Designing an antibody Fv against a winged helix-turn-helix regulator

The target is a bacterial winged helix-turn-helix transcriptional regulator, possibly just one domain of it. The binding site centres on a helix and the loop that follows it, together with the nearby N-terminus.

Target sequence: MGIDHESSTPLYVQLAALLRAQIEDGTITKRLPSVKTLSQEHGVSHITAERALTTLKDAGLITPVIGKGYYVAGT

Starting antibody Fv: VH: EVKLVESGGGLVQPGGSLTLSCATSGFEFRYRPMYWVRQTPEKRLEWVAYISYNGNTKYYSDAVKGRFTISRDNAKNTLFLQMSRLKSEDTAVYYCARRRKKFLLYWGQGTSVTVSS VL: DVVMTQTPLSLPVSLGDQASISCRSSQSLVDSDGDTYLHWYLQKPGQSPKLLIYKVSNRASGVPDRFSGSGSGTDFTLKISRVEAEDLGVYFCSQSLDEPRTTFGGGTKLEIK

Backbone model:
Amino acid sequence: MGIDHESSTPLYVQLAALLRAQIEDGTITKRLPSVKTLSQEHGVSHITAERALTTLKDAGLITPVIGKGYYVAGT
Amino acid sequence: EVKLVESGGGLVQPGGSLTLSCATSGFEFRYRPMYWVRQTPEKRLEWVAYISYNGNTKYYSDAVKGRFTISRDNAKNTLFLQMSRLKSEDTAVYYCARRRKKFLLYWGQGTSVTVSS
Amino acid sequence: DVVMTQTPLSLPVSLGDQASISCRSSQSLVDSDGDTYLHWYLQKPGQSPKLLIYKVSNRASGVPDRFSGSGSGTDFTLKISRVEAEDLGVYFCSQSLDEPRTTFGGGTKLEIK
Repeated sequence: MGIDHESSTPLYVQLAALLRAQIEDGTITKRLPSVKTLSQEHGVSHITAERALTTLKDAGLITPVIGKGYYVAGT
Repeated sequence: EVKLVESGGGLVQPGGSLTLSCATSGFEFRYRPMYWVRQTPEKRLEWVAYISYNGNTKYYSDAVKGRFTISRDNAKNTLFLQMSRLKSEDTAVYYCARRRKKFLLYWGQGTSVTVSS
Repeated sequence: DVVMTQTPLSLPVSLGDQASISCRSSQSLVDSDGDTYLHWYLQKPGQSPKLLIYKVSNRASGVPDRFSGSGSGTDFTLKISRVEAEDLGVYFCSQSLDEPRTTFGGGTKLEIK
């Protein structure tokens, strides 16, 4: 029950919060899952997954690497 | 402030059952995997059980597999450990714990379980 | 399971002494990410374990610089340069490479002579 599709909180906000938690607890140490993987795992659109990743990037938590996706900042 | 409070420990006879609770606050419990770790009377620390953030994945140490059940209620921010067919070697202080950076950073104060005749 | 062997089991010291605690793992604790997942906890009397050092050598928040960790692969050391009364308790090494199956050394009791 990670992502709640019935919550008034936007799905991309919830997914960003989950990914932030996973970075902090060490579930994700370097490379983040792809947009496709996130969309499939959480039942969200590719646009929602991309907005979640952009939210984390704008917060300085992850960095895009051309051709490789997103990485935890400082790796 | 992250807070973990265990309860439900007590004295129980061999073969008995007991359910431990861990009340949590100060973090988004629904997004965090959780752990039970116990400390024996000899002070040895032993991992007991793990549950994923959504409850879909559970792991147990070989010592407790088949006898203990970890569960969570994300609406109530509460972690549980159902213990059955208790043995004297299950006597320990039981801690709930939360990881950060792939190590256990936050530990509760513990609840004592004594299994004896 | 990854076995953690910790020595000595008891370490009597005088205040101001240097203390050294050894920890050995049954297999390398280096992950594919390049980090080494060996940690140290201190449990003071009547308290739960508290993180002291993470990933070999990184001091947790609020831990004085008289504590230092070192080592690589399977052999690790915790040093206390000048023991103070607040340092007394039981020290545990721990591995978290084999998540969720974290394992702990048997503990080292630091006590005054």

Residues are numbered sequentially along each chain, not by an antibody scheme. Nothing here has been measured: the structures and all changes in binding are computed predictions. Each step makes one or more mutations in the template, the best design so far.

1. Would you expect heavy-chain Y53G to loosen the binder's hold on the target? Result: Yes, the predicted hold loosens greatly. In the template, this CDR-H2 tyrosine rests against target G2 and L18. With glycine, the binder cannot be placed confidently, which suggests that covering this nonpolar patch helps anchor it. The template stays.

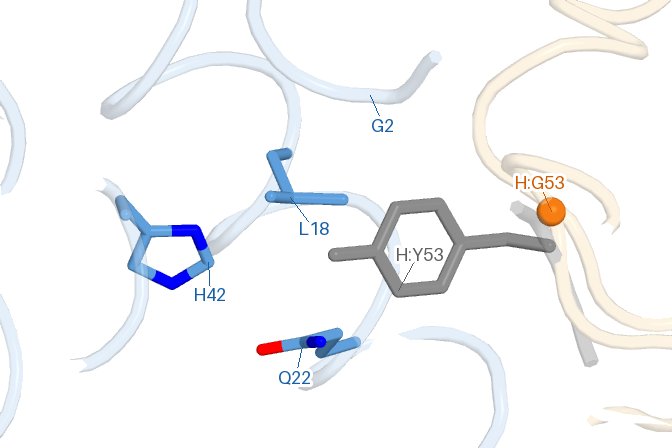
Heavy-chain Y53G beside target G2 and L18, with the old side chain gray, the new one orange and target residues blue. Dashes in these pictures mark polar contacts in a single prediction; the text goes by what most predictions agree on, which may be fewer bonds.

2. How would heavy-chain P33N with light-chain D33Y+E99V change engagement with the target? Result: Predicted engagement strengthens. Heavy-chain P33 only lies against target D25, whereas asparagine's amide hydrogen-bonds to both D25 and T27. Light-chain D33Y gives up hydrogen bonds to target T29 and K30 but keeps the packing against K30, and light-chain position 99 makes no lasting contact either way. The new bonds may explain the gain, though no mutation is tested alone. All three enter the template.

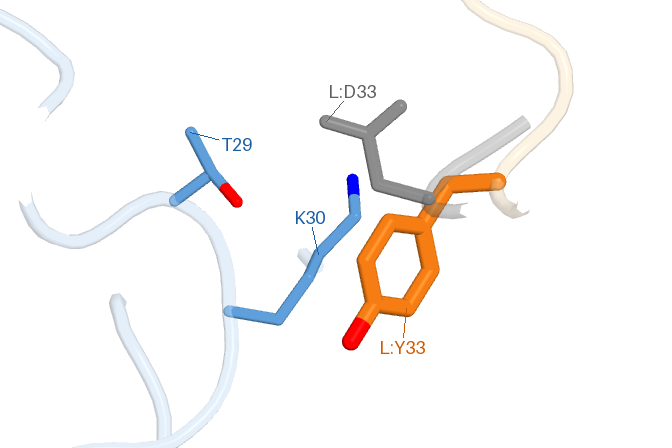
Light-chain D33Y beside target T29 and K30.

3. If we swap in heavy-chain N33V+Y53F+R100G, does the binder hold on any differently? Result: Yes, it is predicted to lose some hold. Valine cannot make asparagine's hydrogen bonds to target D25 and T27, and glycine removes a salt bridge to target E24. Phenylalanine preserves the packing against target G2 and L18, so the polar losses are the likelier cause, despite a new bond from heavy-chain R30 to target Q14. The template stays.

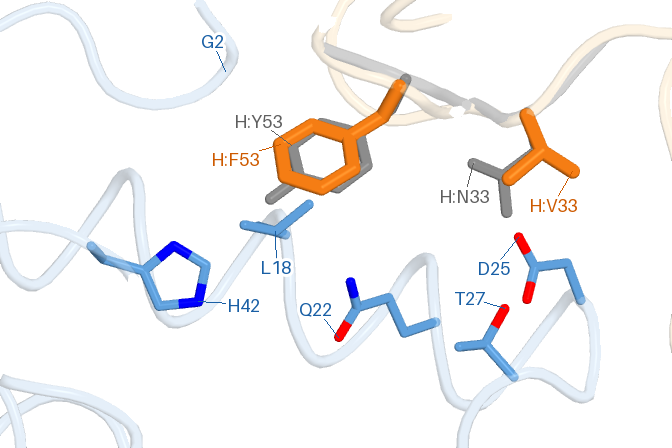
Heavy-chain N33V+Y53F with target G2, L18, D25 and T27.

4. Would you expect heavy-chain R30Q+R99A+R100K+K102R to loosen the hold? Result: Yes, the modelled hold is far looser. Heavy-chain R99 forms a salt bridge with target D25 and hydrogen-bonds to its backbone and to T27; alanine does none of this. R100K also loses the salt bridge to target E24. R30Q removes only glancing contacts and K102R keeps the existing ones, so the lost charge pairs probably matter most. None is kept.

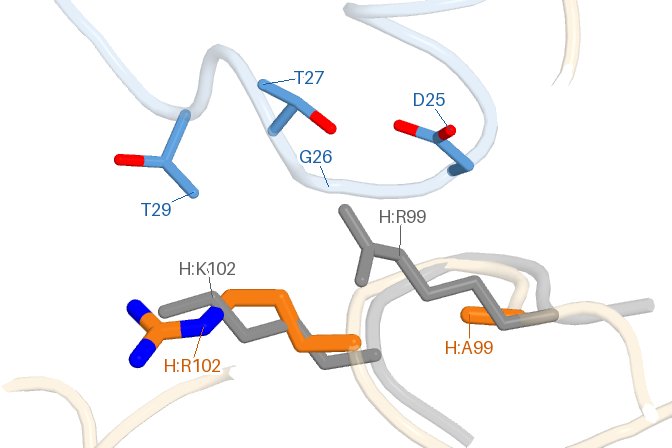
Heavy-chain R99A+K102R near target D25, G26 and T27.

5. How would heavy-chain N33Y change engagement? Result: Computed engagement weakens. Tyrosine leans on target T27, but the hydrogen bonds to D25 and T27 disappear. A small amide seems to suit this polar spot better than a bulky ring, and the template keeps asparagine.

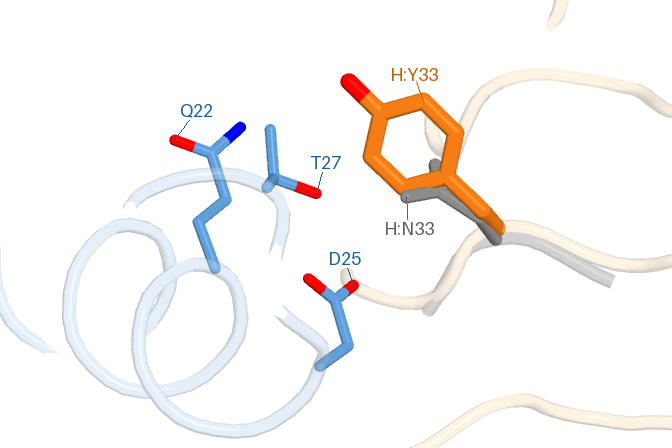
Heavy-chain N33Y beside target Q22, D25 and T27.

6. If we swap in heavy-chain R99K, does the binder hold on differently? Result: Yes, it loses much of its predicted hold. Lysine keeps the positive charge but only grazes target D25. In this template, arginine's broad guanidinium group appears to bridge target D25 and T27 in a way that a single amine does not. The mutation is dropped.

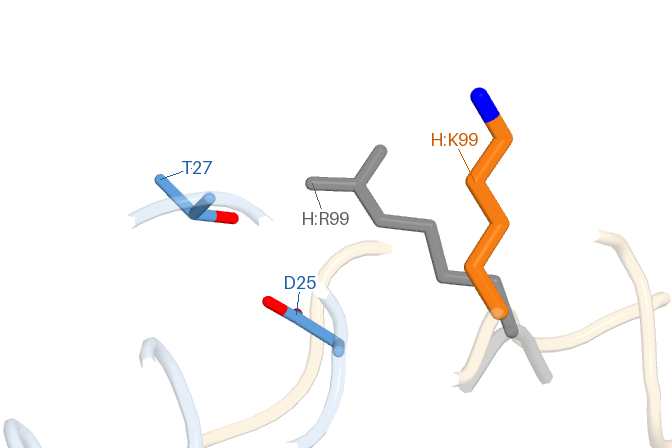
Heavy-chain R99K beside target D25 and T27.

7. Would you expect heavy-chain R32F to loosen the hold? Result: No, it is predicted to tighten it. Arginine makes a salt bridge with target E24 and a hydrogen bond to the backbone of A21. Phenylalanine gives up both and lies against the same two residues. Its ring plausibly fits the alanine methyl group and the carbon stem of the glutamate better. R32F joins the template.

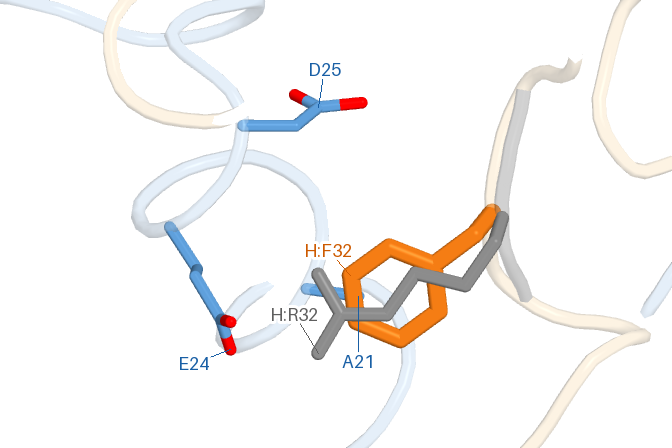
Heavy-chain R32F with target A21, E24 and D25.

8. How would heavy-chain Y53D change engagement? Result: Predicted engagement weakens sharply. Aspartate loses the ring's packing against target G2 and scarcely reaches L18. A short, charged side chain is probably a poor partner for leucine, and an added contact between heavy-chain F32 and target D25 does not compensate. The template stays.

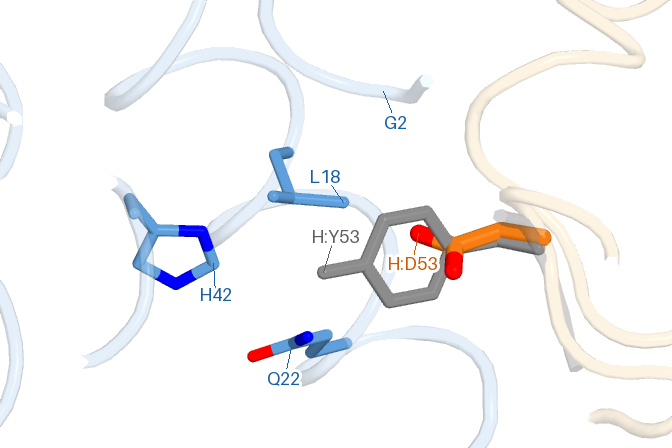
Heavy-chain Y53D near target G2, L18, Q22 and H42.

9. If we swap in heavy-chain R30K+R99K with light-chain D35Q, does the hold differ? Result: Yes, the computed hold is weaker. R30K loses a hydrogen bond to the backbone of target G2, R99K loses the bonds to target D25 and T27, and neutral glutamine ends the light-chain salt bridge to target K30. Any of these could contribute, and none is kept.

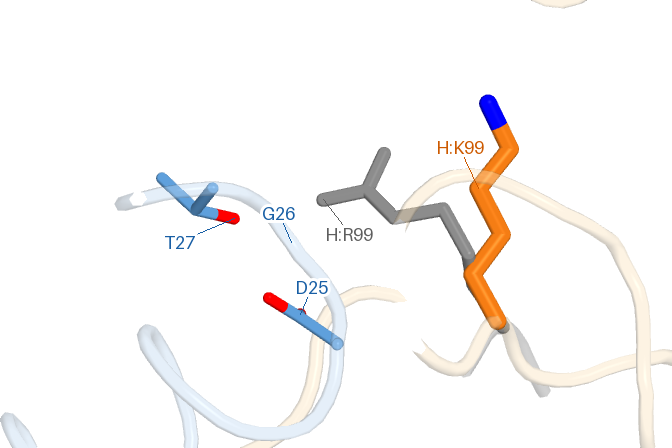
Heavy-chain R99K with target D25, G26 and T27.

10. Would you expect heavy-chain Y31D+Y53D+R98G+R99K to loosen the hold? Result: Yes, the predicted loss is large. The two tyrosines cover target G2, A17 and L18, while the two arginines pair with target E24 and D25. The variant has no reliable bound arrangement, perhaps because nonpolar and charged contacts are disturbed together. The template stays.

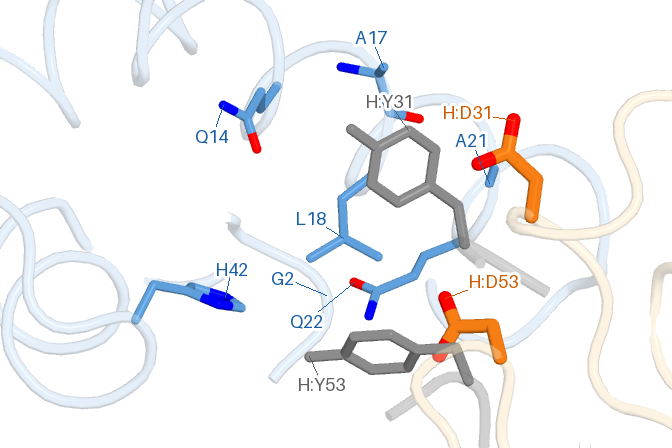
Heavy-chain Y31D+Y53D, laid onto the template's pose, near target G2, A17 and L18.

11. How would heavy-chain R30K+F32Y+K102N with light-chain D35Y change engagement? Result: Modelled engagement weakens. F32Y adds a hydrogen bond to target E24, and K102N keeps its contacts. However, R30K loses the bond to target G2, light-chain D35Y trades its salt bridge with target K30 for packing, and heavy-chain K101 loses a backbone bond to target D25. The losses seem to outweigh the gain, and the set is dropped.

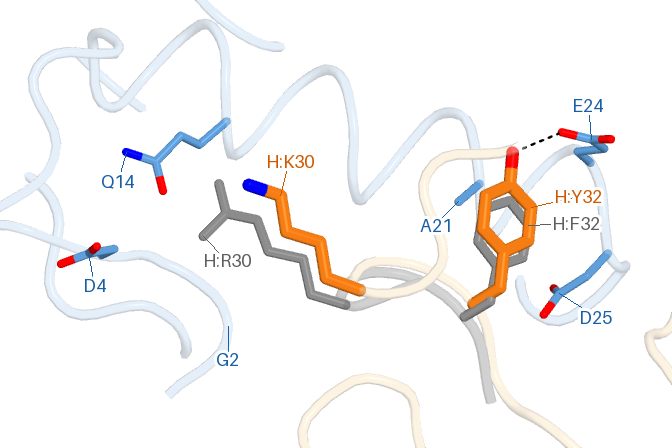
Heavy-chain R30K+F32Y with target G2, A21 and E24.

12. If we swap in heavy-chain Y31H+Y53R+R100Y, does the binder hold on differently? Result: Yes, it is predicted to hold far less well. Y31H and R100Y preserve their packing. Y53R still meets target L18 but leaves G2, and neighbouring heavy-chain N54 lets go of target M1. Heavy-chain K101 even gains a bond to the backbone of target I23, so the contacts only partly explain so large a drop. The template stays.

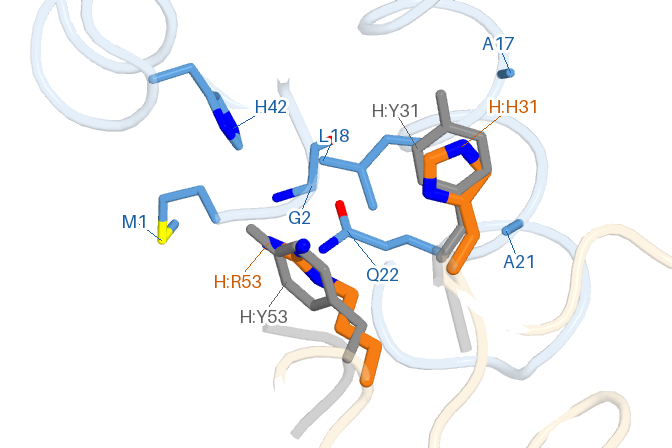
Heavy-chain Y31H+Y53R near target M1, G2, A17 and L18.

13. Would you expect heavy-chain F32I+R98L+R100M+Y106D to loosen the hold? Result: Yes, the computed hold loosens greatly. Heavy-chain F32, R98 and R100 all contact target E24, while heavy-chain Y106 has no stable partner on the target. Removing two positive charges and adding a negative one probably disfavors this acidic site, but the variant's placement is too uncertain to show new contacts. None is kept.

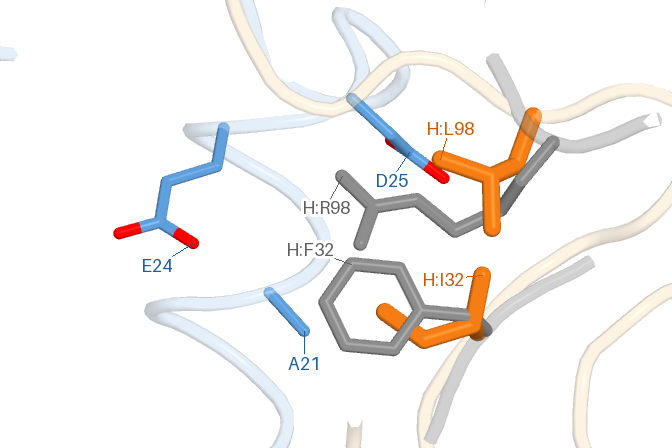
Heavy-chain F32I+R98L with target A21, E24 and D25.

14. How would heavy-chain R99K+K102R+L105K with light-chain P100T change engagement? Result: Predicted engagement strengthens. K102R keeps its backbone bond to target D25 and its packing against G26, and adds a hydrogen bond to the G26 backbone. R99K again sheds its bonds, heavy-chain R100 stops packing against target E24, and the other two mutated positions make no lasting contact before or after. Given the cost of R99K alone in step 6, the contacts do not fully explain the gain. All four enter the template.

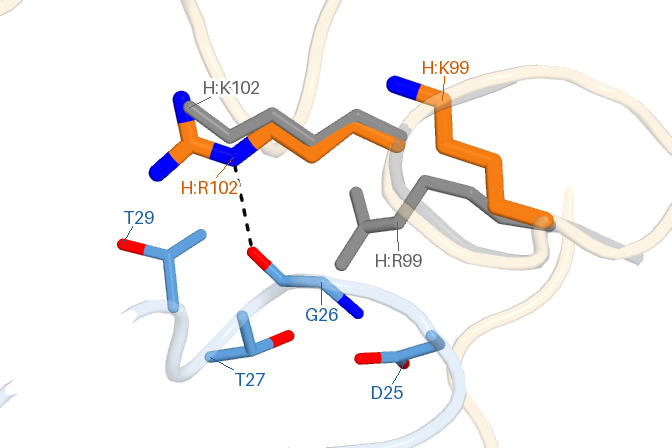
Heavy-chain R99K+K102R beside target D25, G26, T27 and T29.

15. If we swap in heavy-chain Y31R+R98K+R102K with light-chain Y37F, does the hold differ? Result: Yes, the modelled hold is far weaker. R102K loses the hydrogen bond to target G26 while gaining contact with T29, and light-chain Y37F loses a faint touch on target T29. Yet R98K keeps the salt bridge to target E24, and Y31R retains its packing and adds a bond to target G2. These contacts leave the size of the loss unexplained. The template stays.

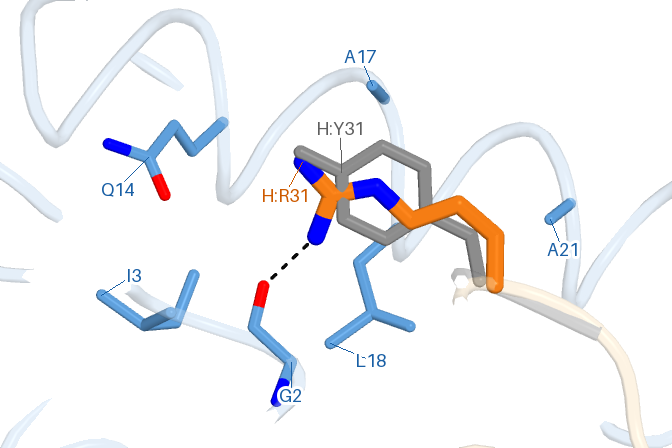
Heavy-chain Y31R near target G2, A17 and L18.

16. Would you expect heavy-chain R102G to loosen the hold? Result: Yes, it is predicted to loosen. The backbone bond to target D25 survives, since it needs no side chain, but the hydrogen bond and packing at target G26 vanish. The arginine side chain therefore appears to contribute, and it is retained.

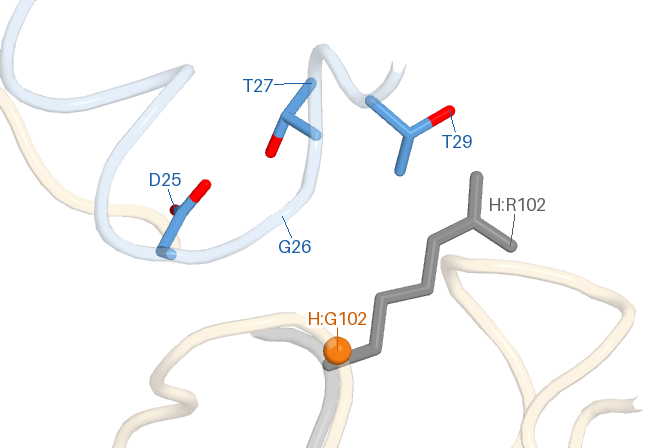
Heavy-chain R102G beside target D25 and G26.

17. How would heavy-chain E28D+Y53L+Y106R with light-chain Y33F change engagement? Result: Computed engagement falls steeply. In the template, heavy-chain E28 and Y106 merely brush the target, heavy-chain Y53 covers target G2 and L18, and light-chain Y33 rests on target K30. Losing the heavy-chain Y53 ring is a plausible cause, but the variant yields no dependable complex in which to check. The template stays.

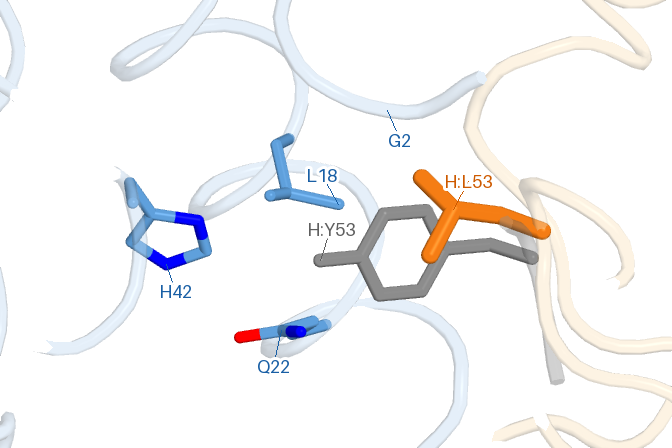
Heavy-chain Y53L, laid onto the template's pose, near target G2 and L18.

18. If we swap in heavy-chain Y31K+Y106L with light-chain Y33R, does the binder hold on differently? Result: Yes, much of the predicted hold is lost. Flexible, positive side chains replace the rings lying against target A17, L18 and K30. Lysine may suit the nonpolar patch poorly, and arginine may repel target K30, but with no trustworthy placement both ideas remain guesses. None is kept.

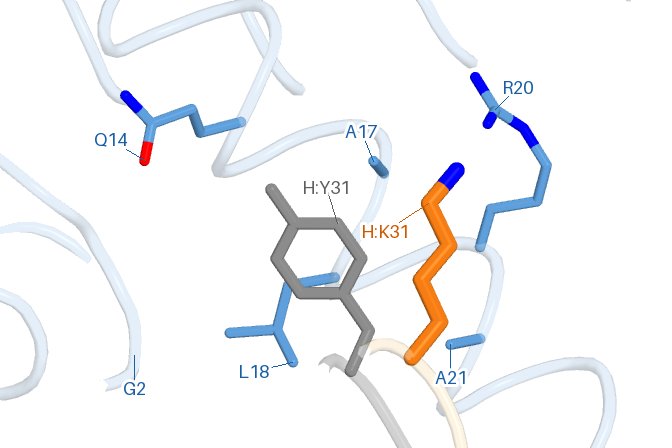
Heavy-chain Y31K, laid onto the template's pose, near target A17 and L18.

The best design is the template from step 14, carrying heavy-chain R32F+P33N+R99K+K102R+L105K and light-chain D33Y+E99V+P100T. It is predicted to bind far better than the start, and its interface is modelled with confidence.

Final design: VH: EVKLVESGGGLVQPGGSLTLSCATSGFEFRYFNMYWVRQTPEKRLEWVAYISYNGNTKYYSDAVKGRFTISRDNAKNTLFLQMSRLKSEDTAVYYCARKRKRFLKYWGQGTSVTVSS VL: DVVMTQTPLSLPVSLGDQASISCRSSQSLVDSYGDTYLHWYLQKPGQSPKLLIYKVSNRASGVPDRFSGSGSGTDFTLKISRVEAEDLGVYFCSQSLDVTRTTFGGGTKLEIK

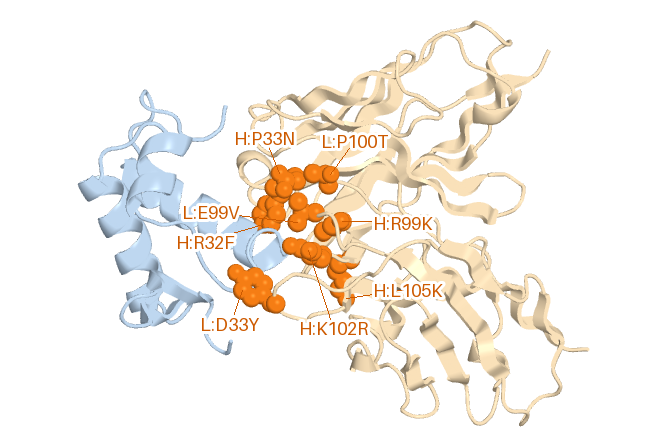
The whole final complex, with the target pale blue, the binder pale orange and side chains that differ from the start as orange spheres.

What does this target want from a binder? The predictions favor aromatic rings over its helix and N-terminus: heavy-chain Y31 on target A17 and L18, heavy-chain Y53 on target G2 and L18, and heavy-chain F32 on target A21, E24 and D25. Single mutations support the last two; the case for Y31 rests on combined changes.

Around the acidic end of the helix, they favor hydrogen-bond donors and positive charge. Heavy-chain N33 bonds to target D25, heavy-chain R98 pairs with target E24, and heavy-chain R102 reaches target G26, while the CDR-H3 backbone at positions 101 and 102 bonds to the target's backbone. At target K30, the favored design offers a ring and an acid, light-chain Y33 and D35.

In the heavy chain, the predictions argue against tiny or charged residues at position 53, replacing the amide at 33, removing the side chain at 102, and stripping positive charge from CDR-H3. They also caution against treating lysine as equivalent to arginine: heavy-chain R99K is very costly alone and is carried forward only alongside other mutations.